The binder covers a mixed surface on a DUF4303 domain-containing protein from Listeria. Target helices expose nonpolar side chains, neighbouring strands carry acidic groups, and the surrounding loops offer aromatic, aliphatic and charged residues.

Target sequence: MKYEADFINRFKSLIEEFQLNYKVISEEELALFGSNFALVFLIHFDEVSLNFVCRDKDNSLVSYDVWSYFLHVFDDKDRENLPKYNSVQERVDISFLILARGLPRHWSSVLNGDDKWLEDYERYELASVPREVIGDLKDSLSLYI

Starting design, a 90-residue minibinder: SELEEEQPPDPKEEKKLLKEVLALFREAKPYRSADPELVDEIRKVIAALLGGDMSKRRFKEYKKQYKKLKKEFKKFKKEFKASGGKPEPQ

The two are predicted to dock like this:
């Protein structure tokens, strides 16, 4: 899998710290998950986006586009001393690095499975409408969260 | 060159595009129930610009997408009004 080795390398400390698991959904779709949530990393060319997956009150898997919301609080420390890159794959790896630094610094409550942030997210101007999780992602996550 | 395309865009141009797409999004938002996919596509351009760490290549693609979405919204709004449609109140 094209991005699996880089993904595991960048997120291994976070996985250990927060007692998470990982799953490769496809070549361009990877997940970190706990007992009640998943963070799904979607790779489109050289860009990584981020969805938050959880169960709604009807026990249906739903997804929120959280990329811009989570990143708006990242700062220079999250982006310091970045390696140079010369390829699409290396560009993606830099995005993993930034996320692996910033998520535990700013969003440890999310990584611990706390969902109180969703109330603030729903007031965010760029909040996505929650979308039903289907297909391979649903099949991959249904037994674990 | 390829290395030039991987450099970040001019910050002034990036801010200018962000302001323009935000204005388009706010204009389009009252029509969300009538064309939710169009409004979501506009939202995604803003989300990408706010995410940061963008290359000149990605910026050019989003700028082109913005111009396409602006044209699509203008056409949608004209046809929606002609059919008797009314936007949601603010």
């Amino acid at each position: 899998m094209k991005y699996e080795a880089d993904f595991i390398n960048r997120f291994k400390s976070l996985i250990e710290e927060f007692q998470l698991n990982y799953k490769v959904i496809s070549e361009e779709e990877l997940a970190l998950f706990g007992s009640n949530f998943a963070l799904v990393f979607l790779i489109h060319f050289d860009e990584v986006s981020l969805n938050f997956v959880c169960r709604d009150k009807d026990n249906s898997l739903v997804s929120y586009d959280v990329w811009s919301y989570f990143l708006h609080v990242f700062d220079d420390k999250d982006r310091e001393n970045l390696p140079k890159y010369n390829s699409v794959q290396e560009r993606v790896d830099i995005s993993f690095l930034i996320l692996a630094r910033g998520l535990p610094r700013h969003w440890s409550s999310v990584l611990n499975g706390d969902d109180k942030w969703l109330e603030d997210y729903e007031r965010y101007e760029l909040a996505s409408v929650p979308r039903e999780v289907i297909g391979d992602l649903k099949d991959s996550l249904s037994l674990y969260i | 060159s390829e290395l030039e395309e991987e450099q970040p865009p001019d910050p002034k141009e990036e801010k200018k595009l962000l302001k323009e797409v935000l204005a388009l999004f706010r204009e389009a938002k009252p029509y969300r129930s009538a064309d939710p996919e169009l409004v979501d596509e506009i939202r995604k351009v803003i989300a990408a610009l706010l995410g940061g760490d963008m290359s000149k290549r990605r910026f050019k693609e989003y700028k082109k997408q913005y111009k396409k979405l602006k044209k699509e919204f203008k056409k949608f709004k004209k046809e929606f009004k002609a059919s008797g449609g009314k936007p949601e109140p603010q």

Binder helices 2 and 3 meet the target around Asp65, Trp67 and Leu126, helix 4 faces target Phe45, Asp46 and Glu47, and helix 1 reaches target Tyr85. Nothing has been measured: all structures and effects on binding are a model's predictions.

## Mutant 1: A47L and R57K

Together, A47L and R57K are predicted to destabilize the complex severely, and neither is kept. Binder Ala47 only grazes target Trp67 and Ser68, while binder Arg57 rests on target Phe45 and pairs with Asp46. The mutant cannot be placed reliably, so its contacts offer no explanation.

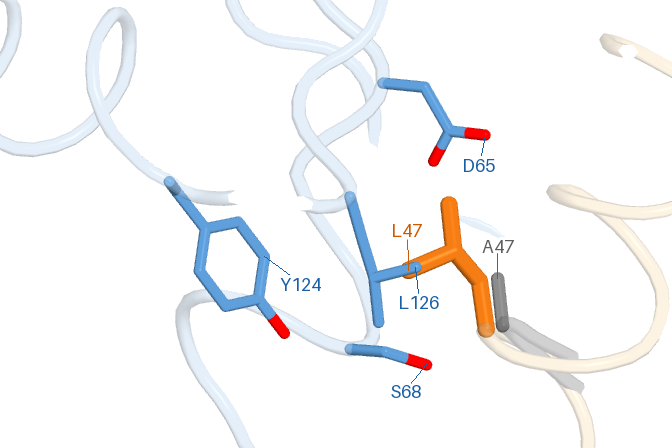
A47L, with the old side chain gray, the new one orange, and target Asp65, Ser68, Tyr124 and Leu126 blue. The close-ups each come from a single predicted structure, whose polar contacts are dashed; only those that persist from model to model count as bonds in the text.

## Mutant 2: R58H

R58H is predicted to be neutral, so the starting design stands. On helix 4, arginine's salt bridges to target Asp46 and Glu47 become histidine hydrogen bonds to the same pair, suggesting that a full positive charge is dispensable.

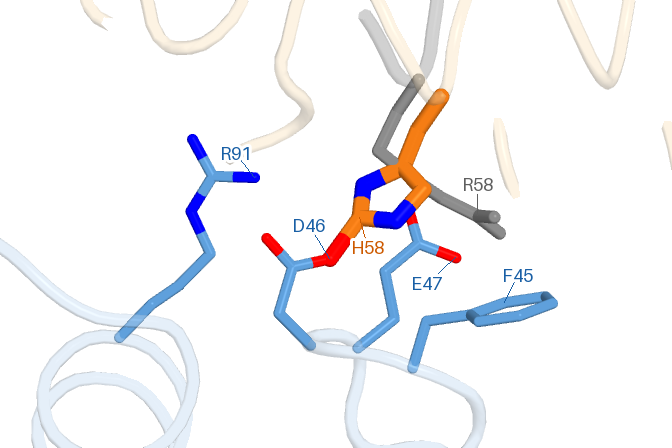
R58H beside target Phe45, Asp46, Glu47 and Arg91.

## Mutant 3: R43H

R43H is predicted to impair binding and is dropped. From helix 3, Arg43 forms a salt bridge with target Asp65, hydrogen-bonds to the Leu126 backbone and lies against Leu126 and Ser128. The mutant has no dependable placement, but a shorter, mostly uncharged histidine probably cannot do all these jobs.

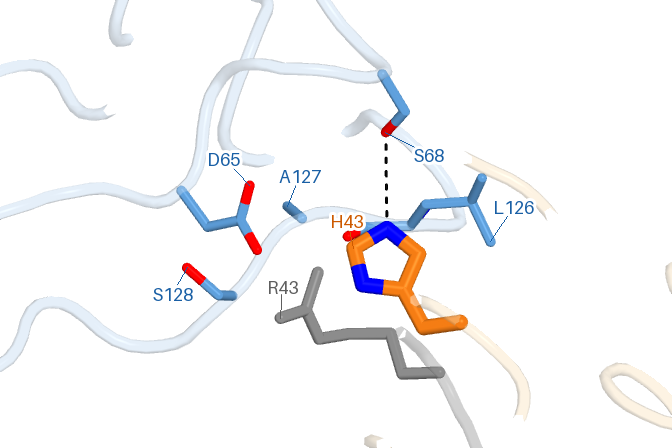
R43H with target Asp65, Leu126 and Ser128.

## Mutant 4: G51V

G51V is predicted to stabilize the complex greatly, making this the best design so far. Glycine on helix 3 scarcely reaches the target, whereas valine settles against target Trp67, Ser68 and Leu71. Binder Ala48 also gains contact with that tryptophan. Having a side chain here probably buries nonpolar surface and may steady the helix.

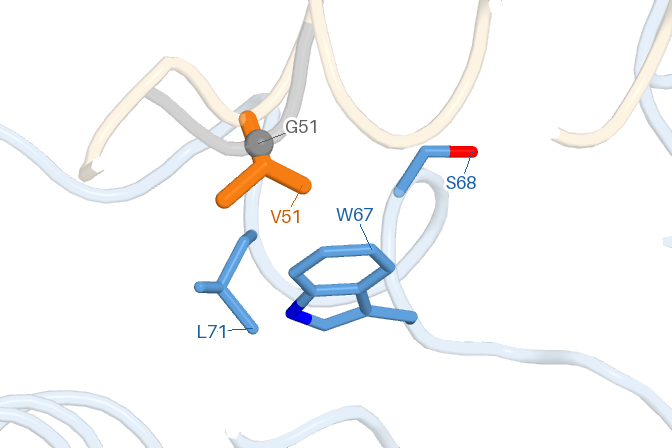
G51V facing target Trp67, Ser68 and Leu71.

## Mutant 5: E6L

The predicted effect of E6L is positive, and it joins G51V in the best design so far. Glutamate on helix 1 sits near the like charge of target Asp46. Leucine keeps the backbone hydrogen bond and packing with target Tyr85, adding Phe45, Asp46, Ser87, Val88 and Arg91. Both relief of repulsion and broader packing plausibly contribute.

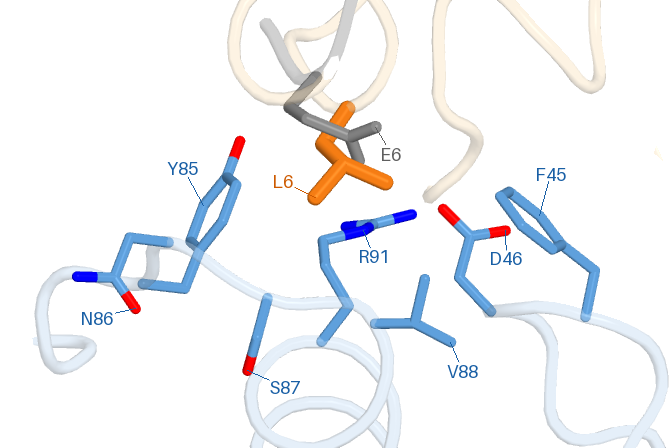
E6L among target Phe45, Asp46, Tyr85, Val88 and Arg91.

## Mutant 6: R57T and R58K

R57T with R58K is predicted to leave binding about the same, and the pair is not kept. Binder Thr57 still touches target Phe45. Lysine loses arginine's contacts with target His44 but preserves the Glu47 salt bridge, so helix 4 retains much of its footing.

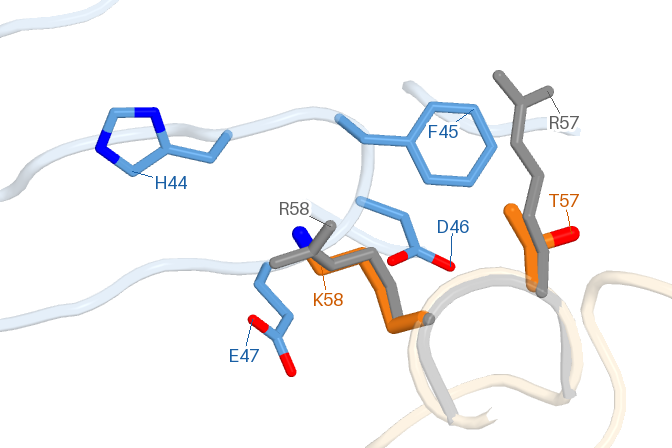
R57T and R58K near target His44, Phe45, Asp46 and Glu47.

## Mutant 7: V51A and D53F

Combining V51A and D53F is predicted to be neutral, and neither is adopted. Alanine still meets target Trp67 but gives up Ser68 and Leu71. In the binder loop, phenylalanine trades aspartate's salt bridge to target Arg79 for packing against Tyr85, Arg91, Ile94 and Ile98. The changes may offset each other, or each may matter little.

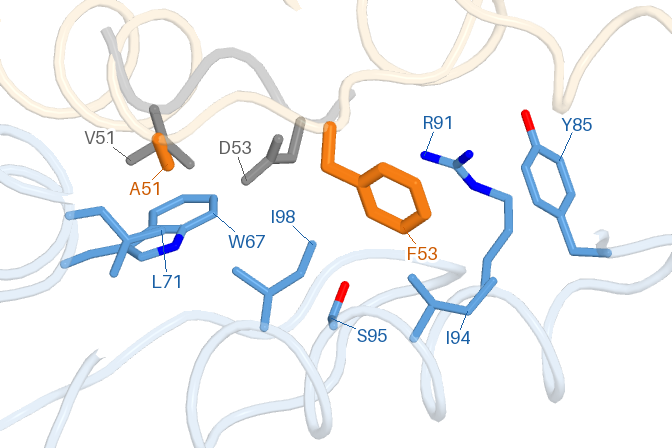
V51A and D53F with target Trp67, Leu71, Tyr85, Arg91 and Ile98.

## Mutant 8: R58M

R58M has no appreciable predicted effect and is set aside. Methionine loses the salt bridge to target Glu47 and the hydrogen bond to His44, yet still lies along both and Phe45. Binder Glu61 picks up a hydrogen bond to target His44, which may compensate.

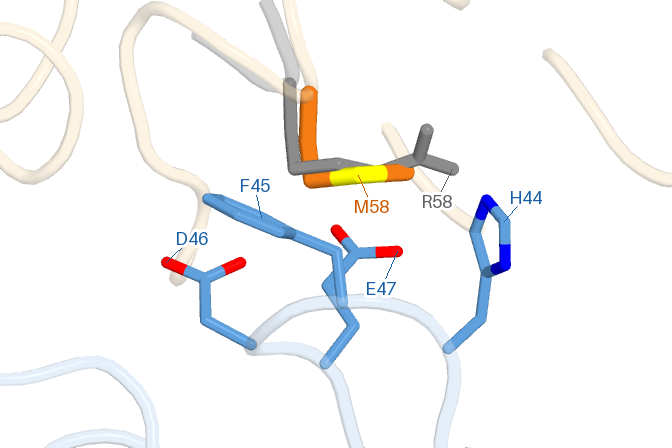
R58M alongside target His44, Phe45 and Glu47.

## Mutant 9: R26Y and R58K

For R26Y plus R58K, the predicted effect is neutral, so both arginines stay. On helix 2, tyrosine replaces a salt bridge to target Glu125 with a hydrogen bond and packing. Lysine maintains arginine's polar links to target His44 and Glu47, so both positions keep their polar partners.

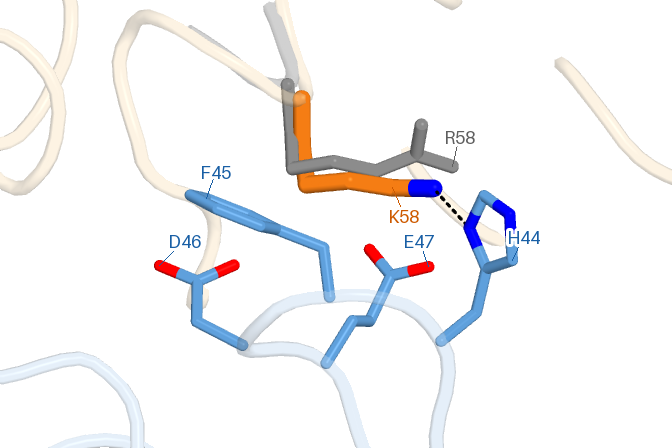
R58K beside target His44, Phe45 and Glu47.

## Mutant 10: F25G and R43E

F25G with R43E is predicted to be deleterious, and both are discarded. Glycine removes the helix 2 ring that covers target Glu125 and Leu126. Glutamate still touches target Leu126 but loses arginine's hydrogen bond and its salt bridge to Asp65. Either lost packing or an acid placed near another acid could be responsible.

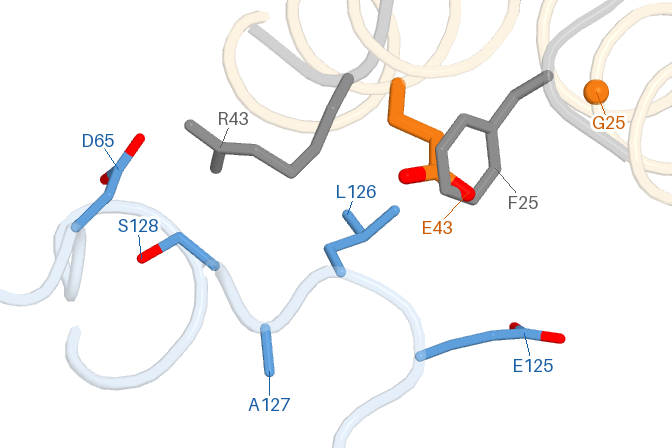
F25G and R43E with target Asp65, Glu125, Leu126 and Ser128.

## Mutant 11: A48W

A48W is predicted to impair binding sharply and is rejected. Alanine on helix 3 fits against target Trp67, while the new tryptophan contacts target Glu47 and Ser49 instead. The large ring apparently cannot occupy the space that suits a methyl group.

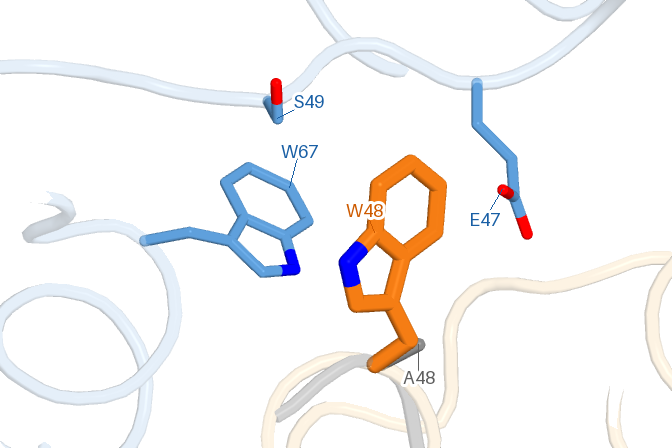
A48W near target Glu47, Ser49 and Trp67.

## Mutant 12: K29L

Predicted binding is essentially unchanged by K29L, which is not retained. Lysine on helix 2 merely brushes target Glu125, and leucine finds no lasting partner, as expected at the rim of an interface.

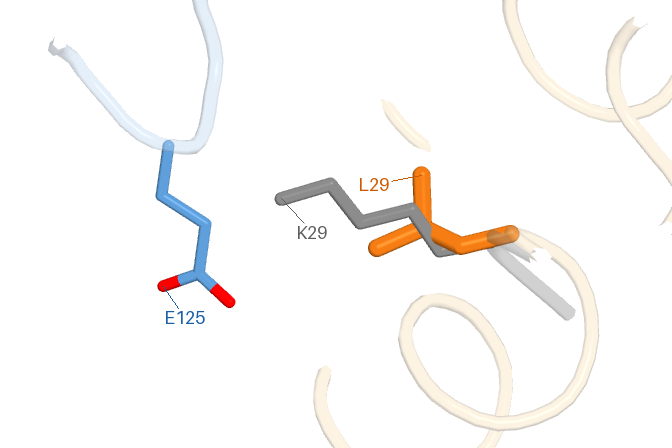
K29L and target Glu125.

## Mutant 13: L6I

L6I is predicted to be neutral, so leucine remains. Isoleucine covers the same target residues and adds Asn86, though the backbone hydrogen bond to Tyr85 disappears. Nonpolar bulk seems to count for more here than exact branching.

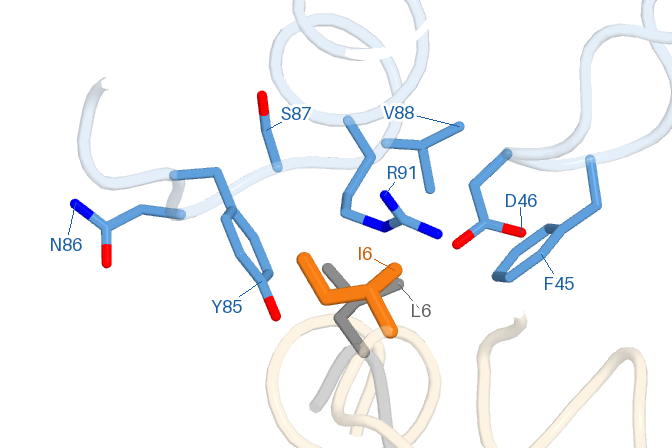
L6I among target Phe45, Tyr85, Asn86, Val88 and Arg91.

## Mutant 14: D53T and R57F

D53T and R57F together are predicted neither to improve nor to impair binding, and are left out. Threonine gives up the salt bridge to target Arg79 but holds the backbone hydrogen bond to Arg91. Phenylalanine leans on target Phe45 as arginine does. Neither original charge appears essential.

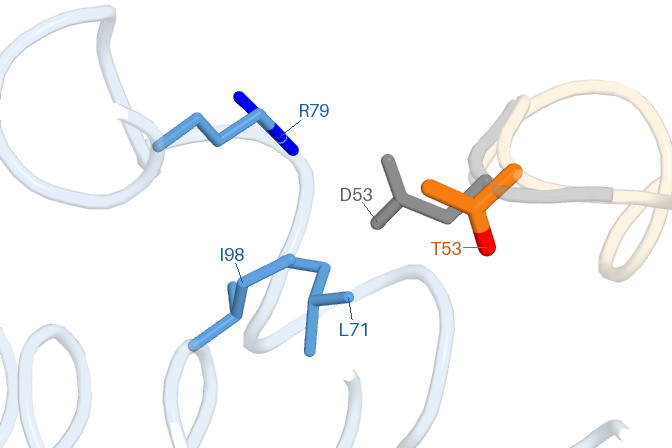
D53T with target Leu71, Arg79 and Ile98.

## Mutant 15: R32M

The predicted effect of R32M is negligible, and arginine stays. This binder loop residue only skims target Ala127, and methionine makes no persistent contact, so there seems little to lose.

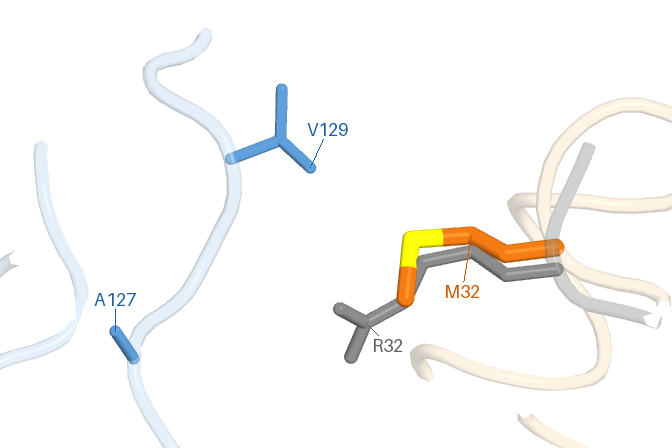
R32M near target Ala127 and Val129.

## Mutant 16: D53T and R58M

Pairing D53T with R58M is predicted to be neutral, leaving the best design so far unchanged. Salt bridges to target Arg79 and Glu47 both vanish. Threonine's backbone hydrogen bond to target Arg91 and methionine's packing against His44, Phe45 and Glu47 appear to suffice.

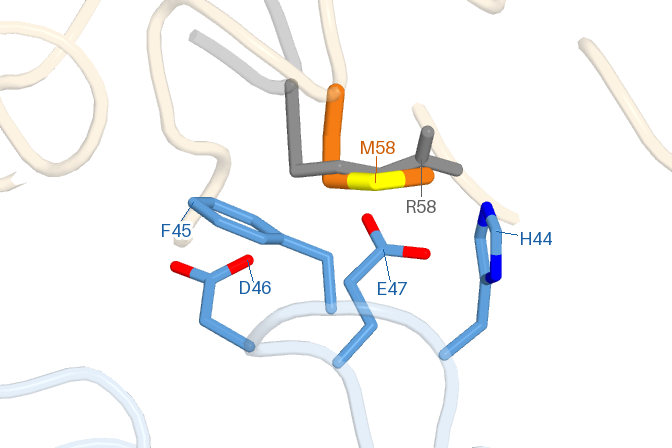
R58M facing target His44, Phe45, Asp46 and Glu47.

## Mutant 17: I46A and D53M

I46A with D53M is predicted to improve binding, and both enter the best design so far. Alanine on helix 3 keeps isoleucine's contact with target Leu126, while binder Leu22, Arg26 and Arg32 gain packing against target Leu126, Glu125 and Val129, respectively. Methionine exchanges the salt bridge to target Arg79 for contact with Ser95 and Ile98. The smaller alanine may let the binder sit closer, but this mutant cannot separate the two changes.

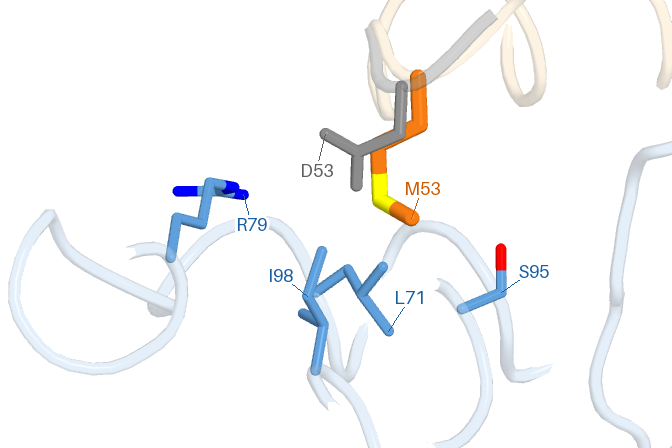
D53M beside target Leu71, Arg79, Ser95 and Ile98.

## Mutant 18: M53T

M53T is predicted to make little difference, so methionine is carried forward. Threonine retains the backbone hydrogen bond to target Arg91 while losing Ser95 and Ile98. That packing therefore seems optional, hinting that I46A contributes to the preceding gain.

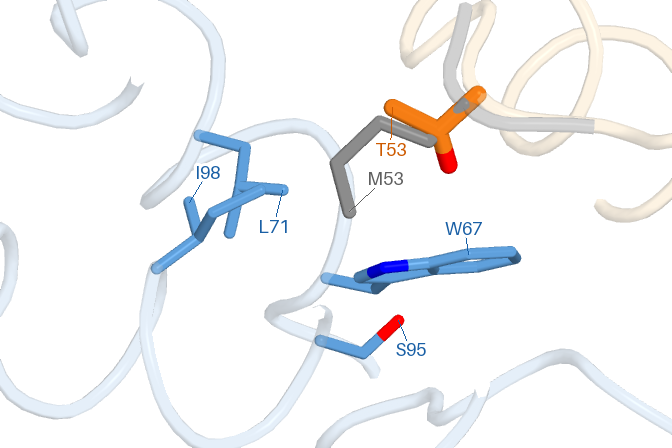
M53T with target Trp67, Leu71, Ser95 and Ile98.

## Mutant 19: A47Y and L50M

A47Y combined with L50M is predicted to be strongly deleterious, and neither is kept. Both original helix 3 residues touch the target only lightly. Tyrosine now presses against target Asp65, Trp67 and Ser68 and hydrogen-bonds to the Val66 and Trp67 backbone, while methionine meets Ser68 and Leu126. Elsewhere, binder Leu6, Leu22 and Arg32 lose target Phe45, Leu126 and Val129, respectively. Added bulk in the middle may be prying the flanks apart.

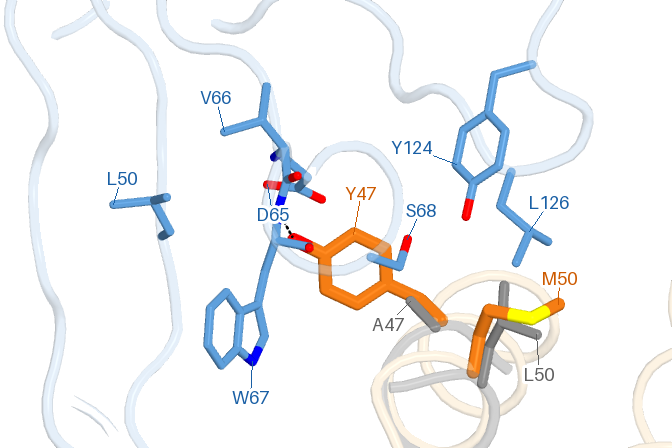
A47Y and L50M with target Asp65, Val66, Trp67, Ser68 and Leu126.

## The best design and what the target favors

The best design overall is mutant 17, which carries E6L, I46A, G51V and D53M. It is predicted to bind far better than the starting design, and its interface is modelled with confidence.

Final sequence: SELEELQPPDPKEEKKLLKEVLALFREAKPYRSADPELVDEIRKVAAALLVGMMSKRRFKEYKKQYKKLKKEFKKFKKEFKASGGKPEPQ

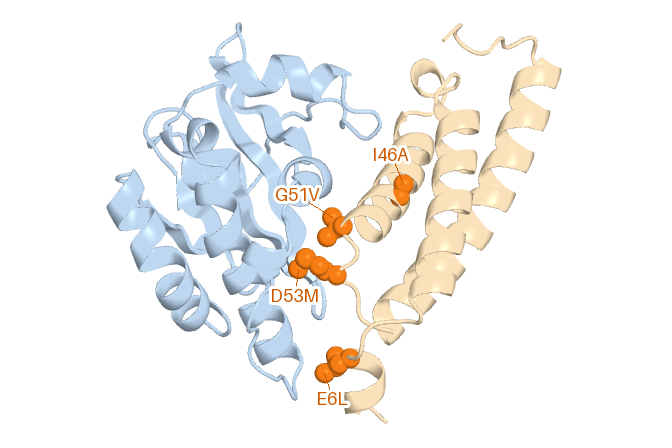
The final complex, with the target pale blue, the binder pale orange and side chains that differ from the start as orange spheres.

The predictions favor a binder whose helix 3 lies close against target Trp67, Ser68 and Leu126. That means a compact nonpolar side chain at binder position 51, where valine far outperforms glycine, and alanines at 47 and 48. Alanine also appears suitable at 46, although the evidence at 46 and 47 comes only from paired changes. Binder Arg43 is preferred opposite target Asp65, and leucine or isoleucine at binder position 6 suits the patch around target Phe45, Tyr85 and Val88. Keeping binder Phe25 over target Leu126 is prudent, though its role is never isolated.

Binder positions 26, 29, 32, 53, 57 and 58 tolerate the replacements tried, even where salt bridges are lost. The predictions argue against an acid at position 6, glycine at 51, giving up arginine at 43, and large side chains at 47 or 48, even when they bring new contacts.